# Designing a minibinder against lipoate--protein ligase

The target is lipoate--protein ligase: MAEEWRYLEVKEKEVVRCNSIHSTLVDGMVKGVSPNTVFLEECPGYVLSLGRNQCCEEECNIAECERLGITLERRETGGGAGLMVPGATSWGICIDKRDSRVSDDMNENFEILSQGVVLGLKKLGLDANFAPVNDINIGDKKVCGMTAMSRQNSLLIYGSVIWDFDMETFQKIAKIPAPKLKKKGVTSVQKRITTIIEELGRRIPPAELREYLIQGFEEAMGVKLVKEGLNVGEIAIWEKKMDLFSSKKFILRPGHCSVSNASCVYPAEKGIIRVSLYVTEGTIMDAGVTGDFMQINDIDFDPLERWLVGAKTERAEIERIVHAYFDENEIEMVGASADDFVDAIVEAANESRQ

The starting minibinder, 84 residues long: MKDLSPEEKEEGKKFLKPLKPVMDAYKAEVVAESEALRERIDELEKSGAPEEEVDKVRKQLKRLKEESMPIFEGYQKLKKYYLS

This is the structural model for those sequences.
């Protein structure tokens, strides 16, 4: 008898109802009311999805999003902003970390837990392959990106299959990094991408893609997926999450990019670290640290910003504070290190010198 | 504006000397208050406080920065004018 996991199909009319699911399942698993789940979401509109650590004002033109009818959302996972279109498929797997299929190495988990998407796209006739650290490619072009978070015993991998992509619209709403960062290929807009529609040469119903993804996950995980909705305990969580995820303060995250007199946009190996400082007389009076870096564990960077208050701008002091913060909180990050944050803060502080 | 004479620079230095300890104390006060407000925000968020309550403290921090930054910038400009 094959082991059974839940398949949750998410087809909601409101963006916030879809966007709240990933966090609901994570909390449901922490509370012991959610099983191992594969979920597939059908996007109900045009959506710009922001990562946990991004400041909305730094990443996009809010007024232009409103003018174009693009819904802004924020997820609890790290990574960068993505533009989704109606009918696009988001996918996720929320699994108990004690499951024997989960590795202690997060890089392995990106590959293991996304294999259902790789196999599903192959069943659709597309030669998809995992591309370290957290992408799925067809050839040398990205067709799927993914992010992750962990909270206690819950591990979530969450991604979107690039159904269609409107580069002209994205360029109107995204705040594109400086040319030197662009040439390094550190932004998602500069990575070569492809779409399902382009690779197939035709549109297919979203339900057809979902069917192949279900088969892919069943094969990859060695389980039978049984379609079930949210249970009563999960619905209670979901309703609370919708309140949070619809909040303008949560979506916009305005406190991190207000009053400053020094800044840096720093390219890490994977992602960008943005630093905003208020500096006077060689002392940090306040700090903001944002970006599309891939933080895995459920620790906010707001306390790091507080630890920086009162610090001298010399490298040694910044290094001590940042390393202490990373060590005390056991920060789990992919593609960036404590030293990258040190470099970013020091570079920002150097801009304040005149 | 014309360059200051040696006598004018010396007069400015005499004016600025007693101001330094006041500005140093003000800087320490702003740092302490900024740290306390950031700590309060962290405590409220960890406790799951309502967004409205957290926002009140965030507005206090923003106001502190908006009020203090031009004061420090003005002081720096005075030092540049008289001491450089």
């Amino acid at each position: 008898m094959a082991e059974e996991w839940r398949y949750l199909e998410v087809k909601e009319k409101e963006v916030v109802r879809c966007n709240s699911i990933h966090s609901t399942l994570v909390d449901g698993m922490v509370k012991g009311v959610s099983p191992n789940t594969v979920f597939l979401e059908e996007c109900p509109g045009y959506v710009l999805s922001l990562g946990r650590n991004q400041c909305c004002e730094e990443e996009c033109n809010i007024a232009e999003c409103e003018r174009l009818g693009i819904t802004l959302e924020r997820r609890e996972t790290g990574g960068g902003a993505g533009l989704m279109v109606p009918g696009a498929t988001s996918w996720g797997i929320c699994i108990d970390k004690r499951d024997s299929r989960v590795s202690d190495d997060m890089n392995e988990n990106f590959e293991i837990l996304s294999q259902g998407v790789v196999l599903g796209l192959k069943k659709l006739g597309l030669d998809a392959n995992f591309a370290p650290v957290n992408d799925i490619n067809i050839g040398d072009k990205k067709v799927c990106g993914m992010t992750a978070m962990s909270r206690q015993n819950s591990l979530l991998i969450y991604g979107s299959v690039i159904w269609d992509f409107d580069m002209e619209t994205f360029q109107k709403i995204a705040k594109i990094p400086a040319p030197k960062l662009k040439k390094k290929g550190v932004t998602s807009v500069q990575k070569r991408i492809t779409t399902i529609i382009e690779e197939l040469g035709r549109r297919i119903p979203p339900a057809e893609l979902r069917e192949y993804l279900i088969q892919g996950f069943e094969e990859a995980m060695g389980v039978k997926l049984v379609k079930e909705g949210l249970n009563v305990g999960e619905i209670a969580i979901w309703e609370k999450k919708m309140d949070l995820f619809s909040s303008k303060k949560f979506i916009l995250r305005p406190g991190h990019c207000s009053v400053s007199n020094a800044s840096c946009v720093y390219p890490a190996e994977k992602g960008i670290i943005r630093v905003s400082l208020y500096v006077t007389e060689g002392t940090i009076m306040d700090a903001g640290v944002t970006g599309d870096f891939m933080q895995i564990n459920d620790i906010d960077f707001d306390p790091l910003e507080r630890w920086l208050v009162g610090a001298k701008t010399e490298r040694a002091e910044i290094e001590r504070i940042v390393h202490a913060y990373f060590d005390e909180n056991e920060i789990e990050m992919v593609g960036a290190s404590a030293d990258d944050f040190v470099d970013a803060i020091v570079e920002a502080a150097n801009e304040s010198r005149q | 504006m014309k360059d200051l004479s040696p006598e004018e620079k010396e007069e400015g230095k005499k004016f600025l000397k007693p101001l330094k300890p006041v500005m140093d104390a003000y800087k320490a006060e702003v740092v302490a208050e900024s740290e306390a407000l950031r700590e309060r925000i962290d405590e409220l968020e960890k406790s799951g406080a309502p967004e409205e309550e957290v926002d009140k403290v965030r507005k206090q921090l923003k106001r502190l920065k908006e009020e203090s930054m031009p004061i420090f910038e003005g002081y720096q400009k005075l030092k540049k004018y008289y001491l450089s």

All structures and outcomes here come from comparing computer predictions, and none is measured.

## Helix 1 and the target's R306

The first variant carries R38V. In the starting design, our first parent, R38 on binder helix 1 forms salt bridges with the target's D286 and E305, hydrogen bonds to the backbone of A287 and rests against R306. Looking at R38V, the predicted binding verdict is strongly unfavorable. The variant cannot be placed reliably on the target, probably because a short, uncharged valine replaces none of arginine's polar links. The parent stays.

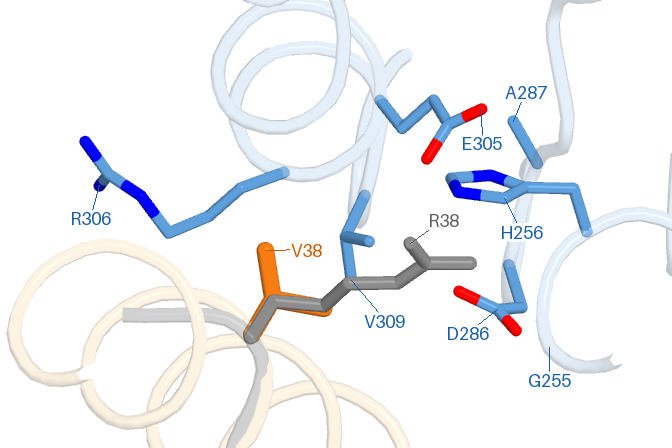
R38V laid onto the parent's pose, with the old side chain gray, the new one orange, and target residues including D286, A287 and E305 blue. Only one of the repeated predictions is pictured each time, with dashes for its possible hydrogen bonds; a bond that most other predictions lack is treated as absent in the text.

Next is E35A, at a helix 1 glutamate that only grazes the target's R306 and V309. For this variant, we'd expect binding to be much stronger than the parent's. A35 settles against V309, although the binder's E39 loosens its contact with target R306 and its D55 loses a salt bridge to target K249. A small nonpolar group likely suits the valine better than a carboxylate does. This variant becomes the parent.

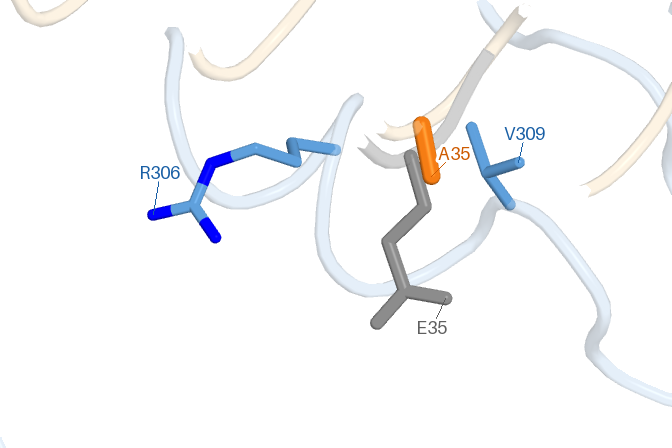
E35A beside the target's R306 and V309.

One turn along, E39D shortens a side chain that lightly brushes the target's R306. When it comes to this change, predicted binding gets better. D39 lies against R306 and forms a salt bridge with it, while the binder's D42 gives up its own. The shorter acid may hold its charge in a better place for that arginine. E39D is carried forward.

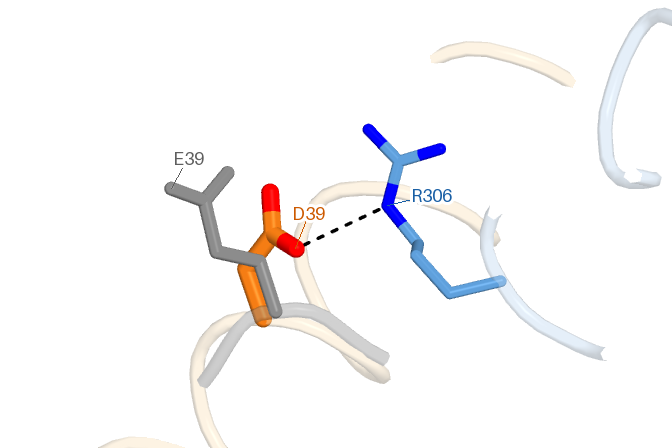
E39D beside the target's R306.

## Both helices around the target's D286

L61F enlarges a helix 2 leucine that is in marginal contact with the target's D286. Here the computed verdict is unfavorable. F61 leans on target R306 and the binder shifts. Its I41 also reaches R306, but R38 loses the salt bridge to D286, and S34 its hydrogen bond to the backbone of target M285. The ring seems too bulky for the original arrangement, and L61 is retained.

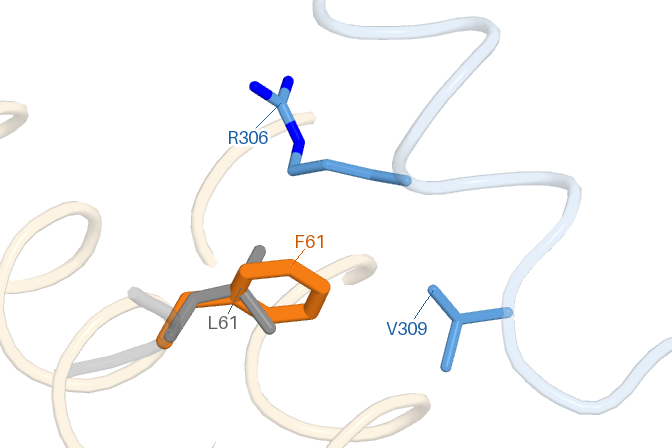
L61F, with the parent laid onto the new pose, near the target's R306 and V309.

K65Q removes the charge from a helix 2 lysine that lies across the target's V259 and Y278 and pairs with D286. We'd expect binding on par with the parent's. Q65 keeps those neighbors and hydrogen bonds to D286 and the V259 backbone. These bonds may offset the loss of the salt bridge and of contacts made by the binder's S34 and K62. The parent keeps K65.

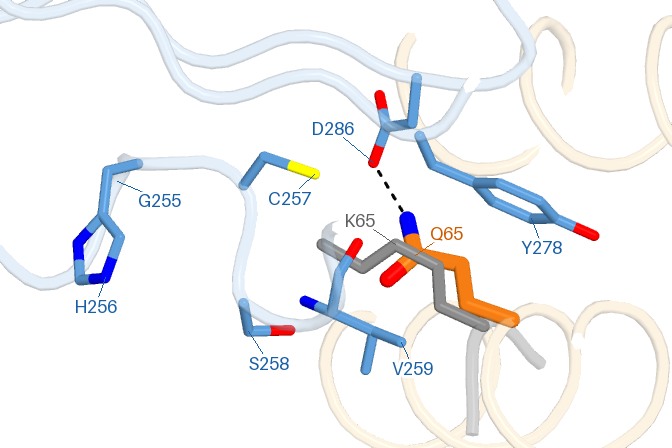
K65Q among the target's V259, Y278 and D286.

R38P replaces the helix 1 arginine that links to the target's D286, E305 and A287. With this change, modelled binding gets far worse. P38 touches only target R306, and a restored salt bridge from binder D42 to that residue does not compensate. Proline may strain the helix, but since valine also fares badly, the simpler explanation is the missing arginine network. R38 stays.

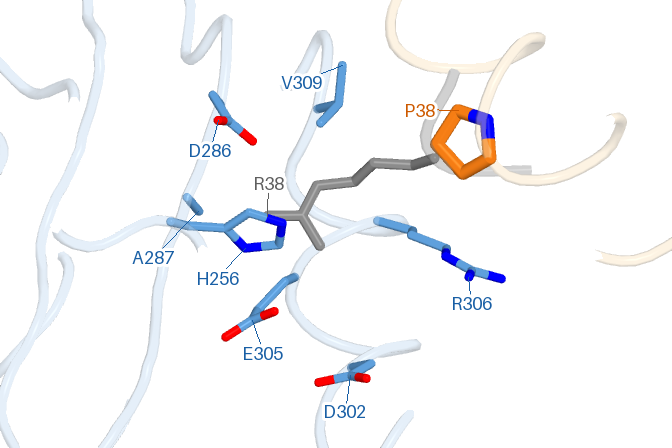
R38P facing the target's D286, A287, E305 and R306.

S34I changes a helix 1 serine that hydrogen bonds to the backbone of the target's M285. Looking at S34I, the predicted verdict is favorable. I34 nestles against the target's Y278, M285 and D286, and the binder's V31 gains contact with target V309. Covering this partly hydrophobic strand surface is probably worth more than the serine's hydrogen bond, which water could also supply. This variant is the new parent.

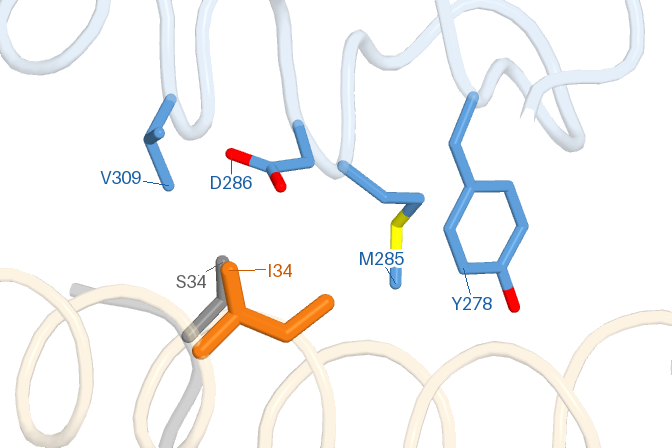
S34I against the target's Y278, M285 and D286.

## The target loop around P254

R58Y alters a helix 2 arginine that only skims the target's K249 and P254. For this variant, we'd expect binding to match the parent's. Y58 meets G255 in the target loop, and binder D39 regains a close fit against target R306 that had lapsed with S34I. These added contacts bring no clear benefit, so R58 remains.

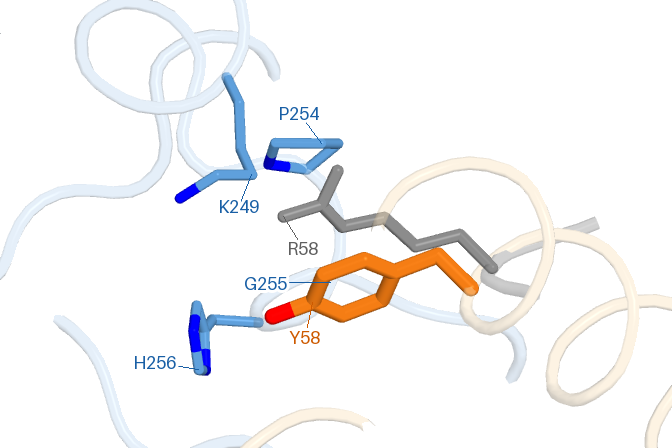
R58Y near the target's K249, P254 and G255.

## The target's turn at E281

K27L replaces a helix 1 lysine that runs along the target's T280, E281, T283 and M285, hydrogen bonding to T283 and the E281 backbone. When it comes to K27L, predicted binding stays where it was. L27 still touches E281 and M285 but makes no hydrogen bonds, which suggests that those bonds contribute little net stability. The change is not kept.

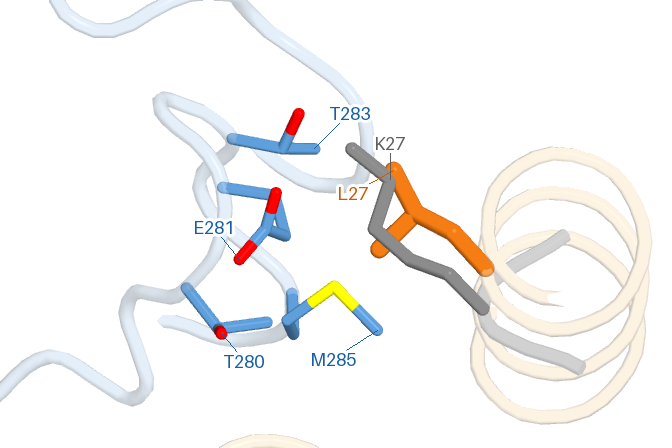
K27L beside the target's T280, E281, T283 and M285.

K27R swaps the same lysine, with its bonds to target T283 and E281, for a larger cation. The computed verdict is neutral. R27 lies against the target's T280, E281 and M285 without those bonds, so surface contact may be enough here. The parent is unchanged.

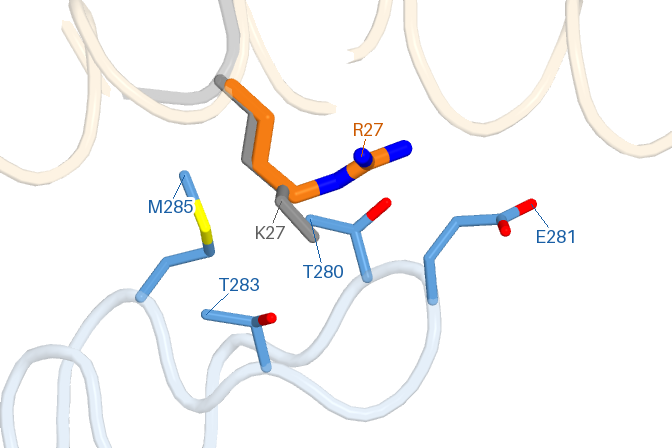
K27R beside the target's T280, E281, T283 and M285.

K27E reverses that lysine's charge, right next to the target's acidic E281. We'd expect binding about equal to the parent's. E27 hydrogen bonds to target T280 and T283 and stays against M285. Positive, negative and nonpolar residues all reach M285 and fare alike, so charge appears to matter little at this position. K27 is retained.

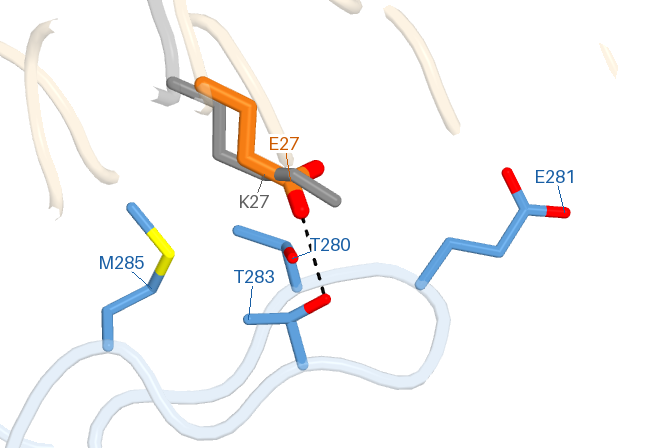
K27E beside the target's T280, E281, T283 and M285.

Q76E puts an acid on helix 2, where the glutamine has no consistent contact with the target. With this change, modelled binding holds level. E76 comes near the like charge of target E281, but solvent may screen the repulsion. The parent keeps Q76.

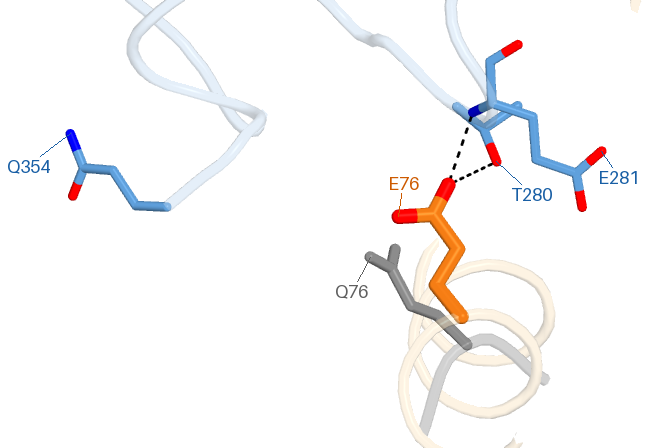
Q76E near the target's T280, E281 and Q354.

## The edge near the target's K249

E51W replaces a helix 2 glutamate that rests on the target's K249 and hydrogen bonds to its backbone. Looking at E51W, the predicted verdict is neutral. W51 spreads over the target's K248, K249, L252 and P254, and the broader contact perhaps only repays the lost hydrogen bond. E51 stays.

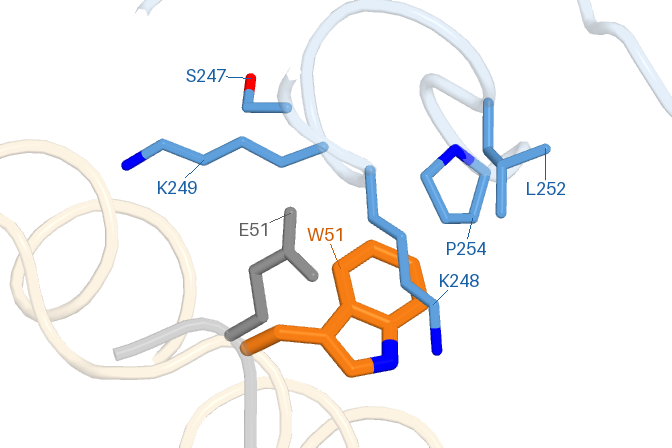
E51W by the target's K248, K249, L252 and P254.

E45P changes a helix 1 glutamate that just reaches the target's K249. For this variant, we'd expect binding comparable to the parent's. P45 makes no lasting contact with the target, and the position probably has little to lose at the interface. The change is not adopted.

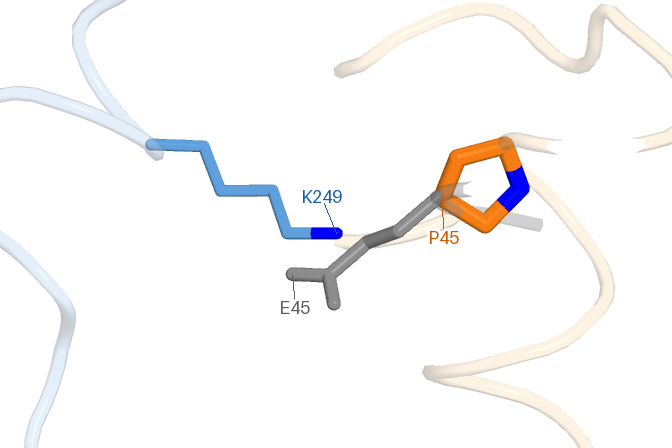
E45P near the target's K249.

## The interface as a whole

The best design carries S34I/E35A/E39D and is predicted to bind far better than the start, with a confidently modelled interface.

Its sequence: MKDLSPEEKEEGKKFLKPLKPVMDAYKAEVVAEIAALRDRIDELEKSGAPEEEVDKVRKQLKRLKEESMPIFEGYQKLKKYYLS

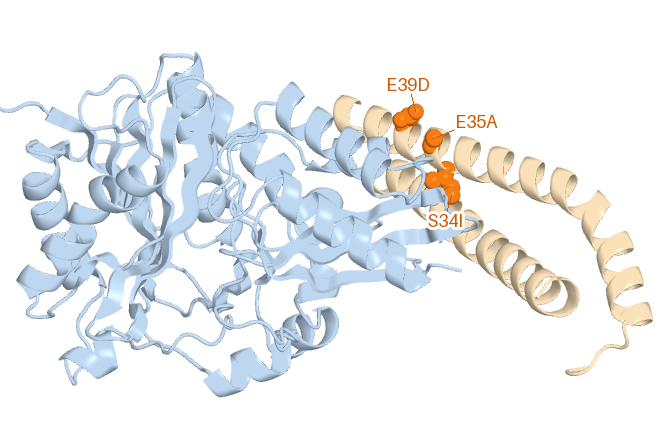
The final complex, with the target pale blue, the binder pale orange and the side chains of S34I/E35A/E39D as orange spheres.

The predictions favor a binder anchored by arginine at position 38, which ties together the target's D286, E305 and A287 backbone. Around that anchor, they favor a branched hydrophobic residue at 34 over target Y278 and M285, a small nonpolar one at 35 against V309, and a short acid at 39 to pair with R306. The binder's V30, V31, S68, M69, F72 and K79 also line the modelled interface, though no variant tests them.

Binder positions 27, 45, 51, 58, 65 and 76 tolerate the changes tried without predicted gain, even where the contact grows. What the predictions argue against is giving up R38, keeping glutamate at 35, or putting a bulky ring such as phenylalanine at 61.